Scientist: The target is a SUKH-4 family immunity protein from Streptomycetaceae: MIAVQREGQESGSLWAVHPRTGSGRFVNSSLSAYLRSLLLVAEARPAMVGLDPLAAGTAVAGLQEALVAVDPAVFRSESAWWSVLVEQLWHGLL

The starting design is a 63-residue minibinder: SPLSIALEAVEKMSDREQARFLAEVLRELARSFRSSPGSGEAEEAVAEFISAGYDIIDAVENS

The two are predicted to dock like this:
Amino acid sequence: MIAVQREGQESGSLWAVHPRTGSGRFVNSSLSAYLRSLLLVAEARPAMVGLDPLAAGTAVAGLQEALVAVDPAVFRSESAWWSVLVEQLWHGLL
Amino acid sequence: SPLSIALEAVEKMSDREQARFLAEVLRELARSFRSSPGSGEAEEAVAEFISAGYDIIDAVENS
């Protein structure tokens, strides 16, 4: 299970903390970046349903570019929250 | 169209306004999945979006 918590300084950055291990994964630089990222997913998701693998891959790549435009730190590591989640979305489209 | 307007509006919202808008976005995302169910992995990803979103709302409202 993932719990999202605000950590570190009063910077407003968001971290997902694993309830069993206590390890944190970066989510977004701010609440507004997270909210904008969700809006992008919500808008993109309906158009992704039923696509063949090539078209689905293109749509996911477009979503990734949009997420970076909102928050340049969003994919700072392969273990970052959005990195894992976009991979799950990609696998779910196949 | 409306997406760029929404993205600009978020930048002007307080944390509490963003939490209320996030709740609306989560409900819309859930409705989208009920209308067009994906594979099991896509459904798991959406459940994680929704769970994380409610944790953030709680954190903002309890801070």

Where do they meet?

Colleague: The binder's three helices cover a largely hydrophobic site. The first two lie against the target helix carrying L31, Y34, L35, R36, L38 and L39, while the third also reaches target L14, W81 and L85. All structures and binding effects here are computed, with none measured.

Scientist: Binder F21 rests on target L35 and L39. What does F21D do?

Colleague: Computed binding goes down sharply, and no reliable pose emerges. Replacing an aromatic ring with a short, charged side chain probably leaves those leucines without a nonpolar partner.

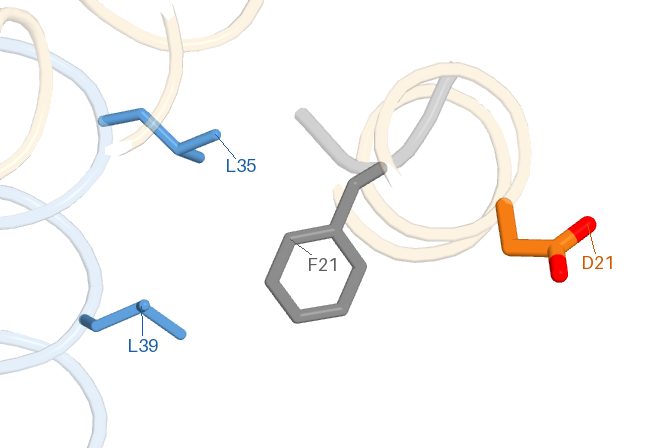
F21D beside target L35 and L39, with the old side chain gray, the new one orange and target residues blue. The close-ups each come from a single predicted structure, whose polar contacts are dashed; a bond that most other predictions lack is treated as absent in the text.

Scientist: Along the same second helix, L29 touches target A42. How about L29I?

Colleague: It scores above the start and becomes the best design so far. I29 keeps target A42 and adds L38, while binder V25 picks up target L35. Branching nearer the backbone seems to suit this surface.

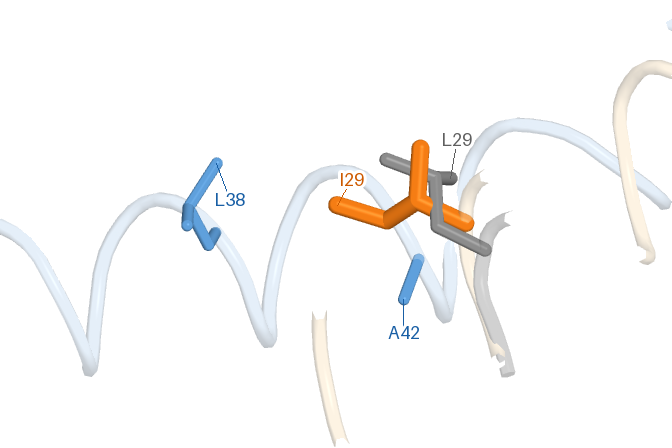
L29I with target L38 and A42.

Scientist: V25 now lies against target L35, L38 and L39. And if it becomes V25I?

Colleague: That swap is expected to hurt. The binder's placement turns uncertain, perhaps because valine already fills the space among those leucines and another carbon crowds it.

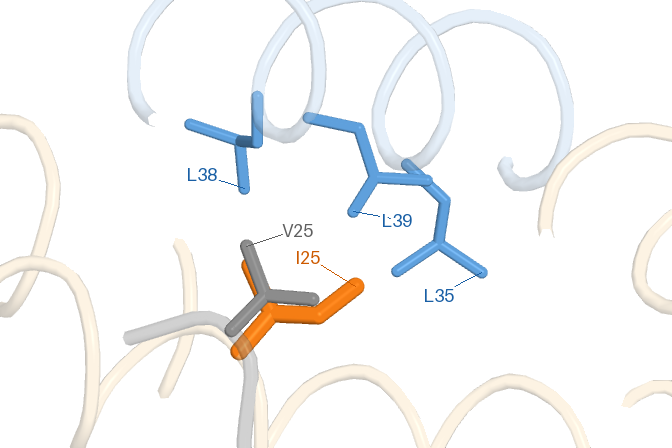
V25I among target L35, L38 and L39.

Scientist: In the first helix, L7 contacts target R36 and L39. What about L7Y?

Colleague: The candidate scores far below the best design so far. With no dependable pose, there are no contacts to explain why.

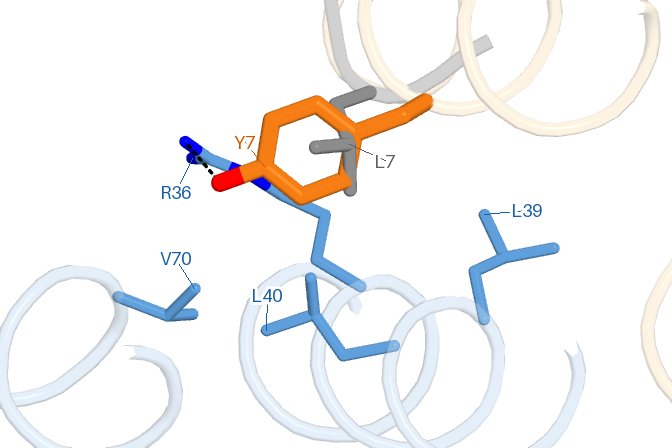
L7Y near target R36, L39, L40 and V70.

Scientist: Suppose L7Q comes together with L22M, where the second-helix leucine touches target Y34 and L35?

Colleague: Computed binding goes up, and both swaps join L29I. Q7 gives up target L39 but hydrogen-bonds to R36, and M22 extends its contacts to target L31 and L38. A polar amide plausibly suits the arginine, and flexible methionine may settle between the leucines. Neighboring contacts shift too, and neither swap can be credited separately.

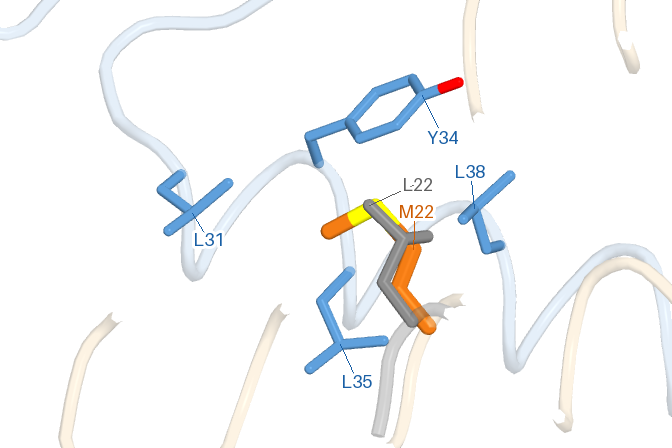
L22M with target L31, Y34, L35 and L38.

Scientist: V60, in the third helix, touches target L31. How does V60W fare?

Colleague: It is expected to hurt badly, and the binder has no convincing placement. The indole may be too large for the space valine occupies.

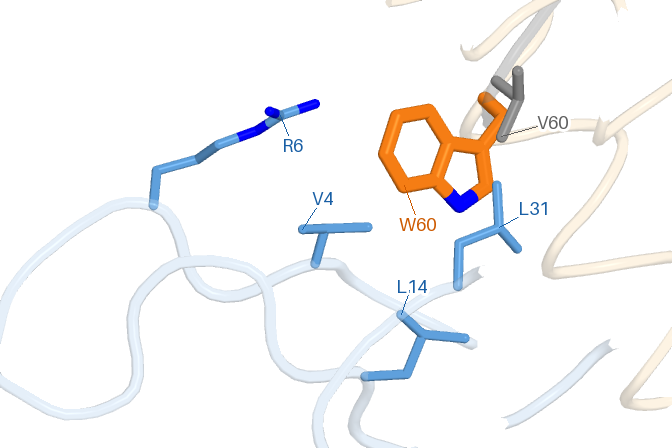
V60W near target V4, R6, L14 and L31.

Scientist: M22 sits among target L31, Y34, L35 and L38. What happens with M22F?

Colleague: Computed binding goes down steeply, leaving the pose unresolved. Phenylalanine is hydrophobic too, but its rigid ring probably cannot follow the contours that methionine can.

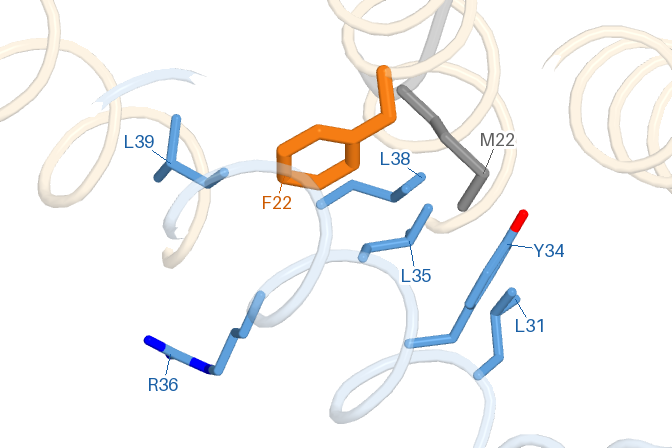
M22F with target L31, Y34, L35 and L38.

Scientist: Third-helix I56 meets target I2, L14 and Y34. What about I56L?

Colleague: It scores far below the best design so far. L56 keeps those partners and adds target L31, although binder Q7 loses its hydrogen bond to target R36. The local contacts don't explain so large a drop; leucine's different branching may fit poorly.

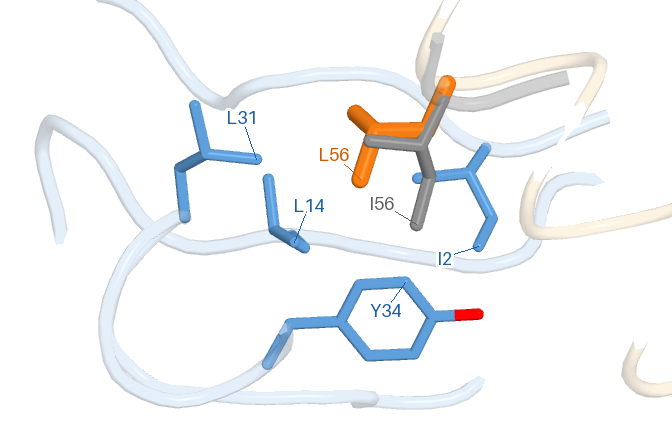
I56L with target I2, L14, L31 and Y34.

Scientist: Take M22E, amid target Y34 and the leucines, plus A45H, where the third-helix alanine touches target Q88. What is the prediction?

Colleague: The pair is expected to hurt severely, and it yields no trustworthy pose. Burying glutamate's charge in a hydrophobic patch is a likely cost, though the histidine may contribute.

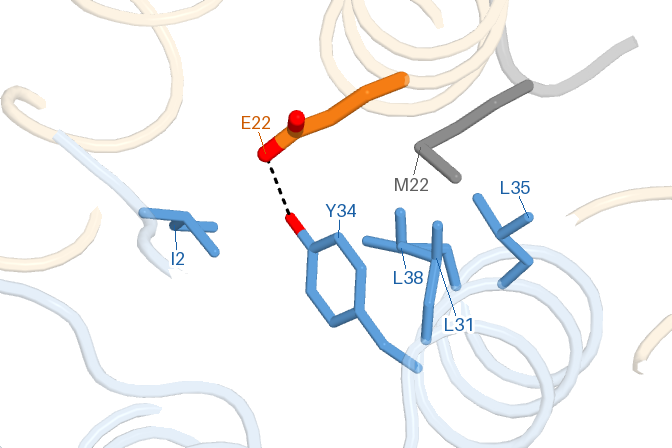
M22E near target I2, L31, Y34, L35 and L38.

Scientist: Q18, early in the second helix, contacts target L31, S32 and L35 and hydrogen-bonds to the S32 backbone. How does Q18H compare?

Colleague: It scores far below the best design so far, with its position on the target uncertain. Histidine can form hydrogen bonds, but probably lacks the reach and flexibility to reproduce this one.

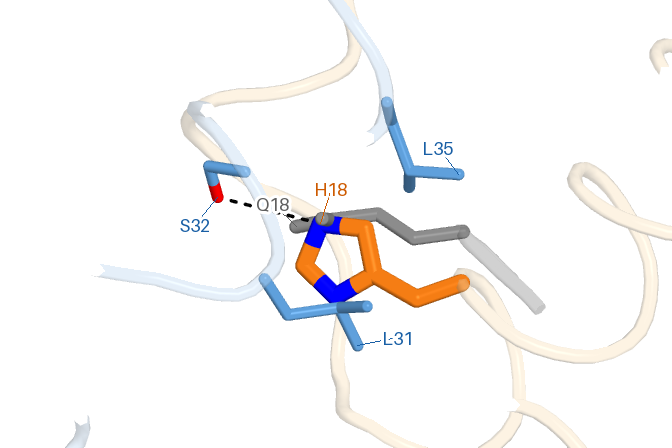
Q18H beside target L31, S32 and L35.

Scientist: Back at A45, next to target Q88, what does A45L do?

Colleague: Computed binding goes down. Leucine adds target W81, V84 and L85, but the binder shifts, losing the bond from Q7 to target R36 and the contacts of V10 and D15 with target S32 and L31. Extra bulk here may lever the other end out of place.

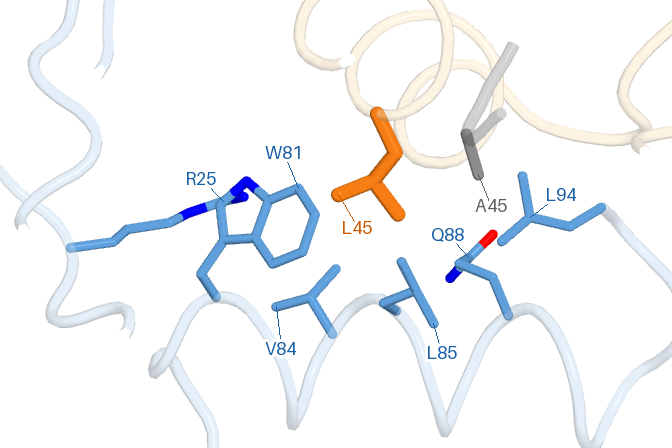
A45L with target W81, V84, L85 and Q88.

Scientist: On that helix, A52 rests on target I2 and W81, and D55 just grazes target M1 and I2. What about A52N with D55E?

Colleague: Together they score far below the best design so far. N52 keeps the same partners, and E55 gains hydrogen bonds to the backbone of target M1 and I2, so the contacts offer little explanation. A polar amide against hydrophobic residues could be costly, but neither swap is isolated.

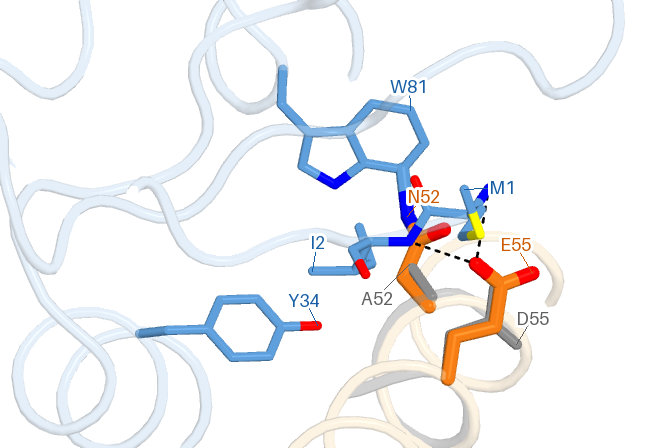
A52N and D55E near target M1, I2, Y34 and W81.

Scientist: And I56V, at the position facing target I2, L14 and Y34?

Colleague: Computed binding goes up greatly, making this the best design so far. Valine keeps all three partners, while binder S32 gains target P46 and binder A42 gains target L93; some contacts elsewhere lapse. Set beside I56L, this suggests that a compact side chain branched near the backbone lets the helix seat better.

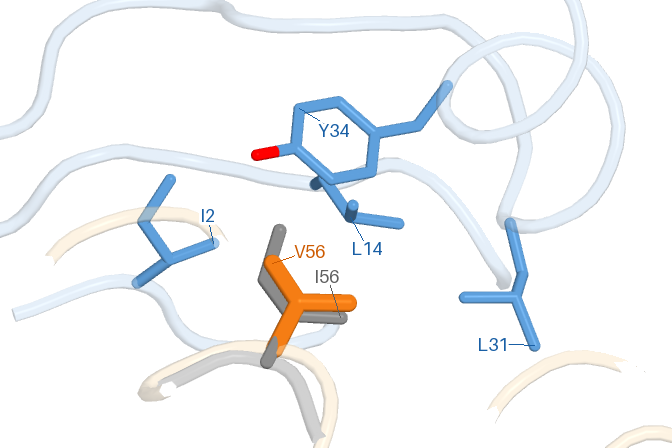
I56V with target I2, L14, L31 and Y34.

Scientist: Q7 now lies against target R36, hydrogen-bonding to its side chain and backbone. What comes of Q7F?

Colleague: It scores about the same, so glutamine stays. The ring contacts target R36, L39, L40 and V70, apparently trading hydrogen bonds for comparable packing. Ring size alone therefore seems unlikely to explain L7Y; tyrosine's hydroxyl or the different surrounding sequence may matter.

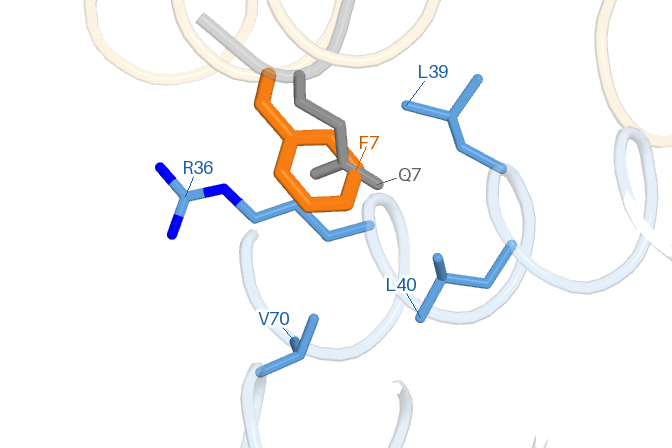
Q7F with target R36, L39, L40 and V70.

Scientist: The backbone of binder G53 hydrogen-bonds to target Y34, and D55 touches target I2. How do G53L and D55Y fare together?

Colleague: They are expected to hurt greatly, and no clear binding arrangement appears. Glycine probably leaves room for the target's tyrosine that leucine would take away, though D55Y could also be responsible.

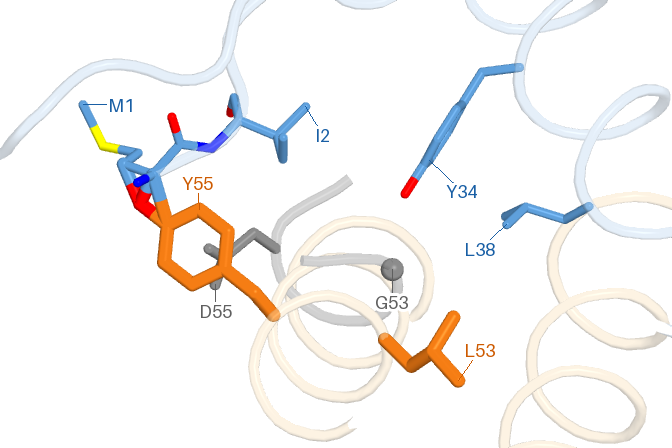
G53L and D55Y near target M1, I2, Y34 and L38.

Scientist: Binder A42, early in the third helix, touches target L93. What about A42G?

Colleague: Computed binding is essentially unchanged, and alanine stays. Glycine only brushes L93, while binder E41 picks up that contact and S36 loses its hydrogen bond to target R45. The methyl group seems to contribute little.

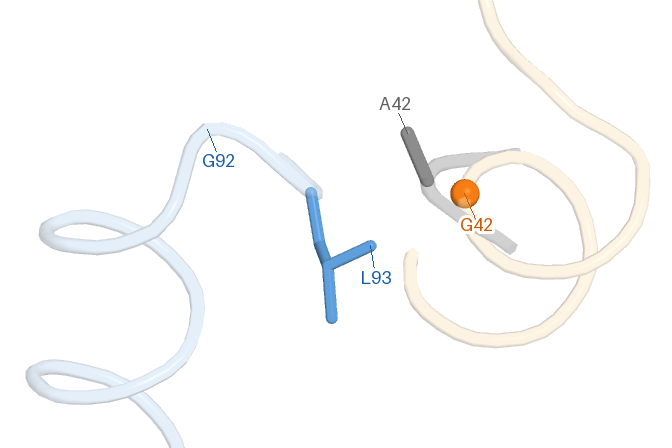
A42G beside target G92 and L93.

Scientist: First-helix V10 nestles against target S32, L35 and R36. How does V10Y do?

Colleague: This candidate scores far below the best design so far and cannot be placed reliably. The helices probably approach too closely here to admit tyrosine.

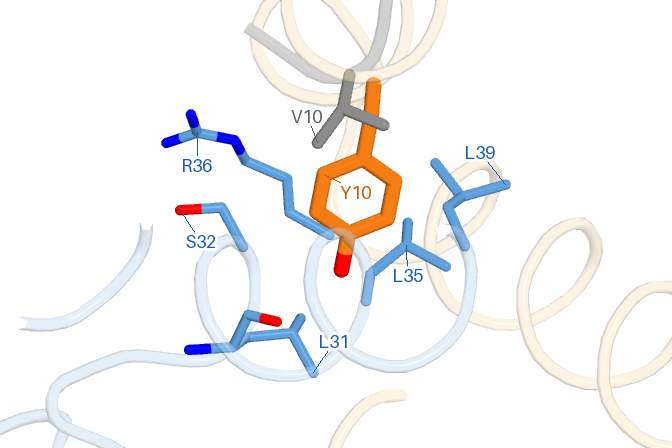
V10Y near target S32, L35 and R36.

Scientist: With V56 present, M22 touches target Y34, L35 and L38. What does M22F do in this setting?

Colleague: Computed binding again goes down sharply, without a credible pose. Shrinking binder position 56 apparently does not make room for the ring.

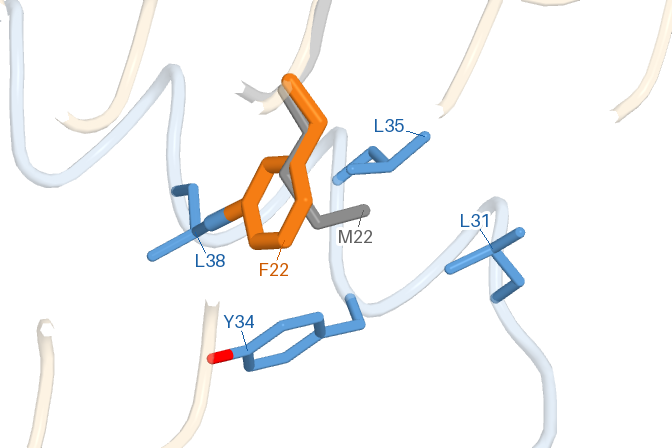
M22F among target L31, Y34, L35 and L38.

Scientist: Which design comes out best overall?

Colleague: The one carrying L7Q, L22M, L29I and I56V. It scores far above the start, and its interface is predicted with confidence: SPLSIAQEAVEKMSDREQARFMAEVLREIARSFRSSPGSGEAEEAVAEFISAGYDVIDAVENS

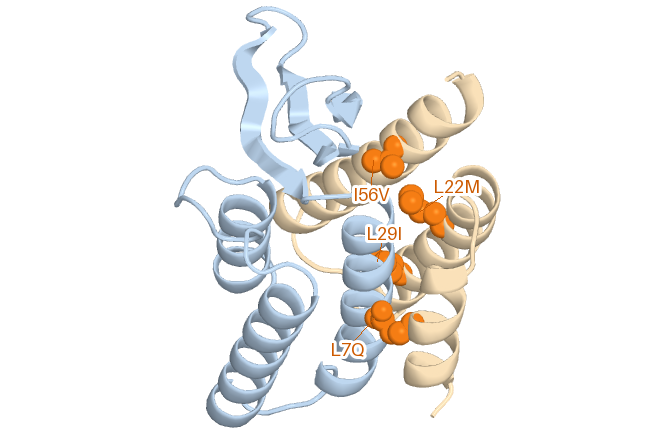
The final complex, with the target pale blue, the binder pale orange and the side chains changed by L7Q, L22M, L29I and I56V as orange spheres.

Scientist: So what does this target want from a binder?

Colleague: The predictions favor closely fitted nonpolar side chains along target L35, L38 and L39: valines at binder positions 10 and 25, phenylalanine at 21, a flexible chain such as methionine at 22, and isoleucine at 29. Beside these, they favor binder Q18 bonding to the backbone of target S32, while position 7 accepts glutamine or phenylalanine against target R36.

On the third helix, they favor compact V56 against target I2, L14 and Y34, with small residues retained at 45, 52, 53 and 60, although the evidence for 52 and 53 comes from paired swaps. Binder F49 spans target L38, V41, W81, W82 and L85, but no swap tests its importance.

They disfavor charge in the hydrophobic center, large rings at binder positions 10, 22 and 60, tyrosine at 7, histidine at 18, and leucine at 45 or 56. Extra contacts alone do not ensure better predicted binding; each side chain apparently has to fit without disturbing the rest of the interface.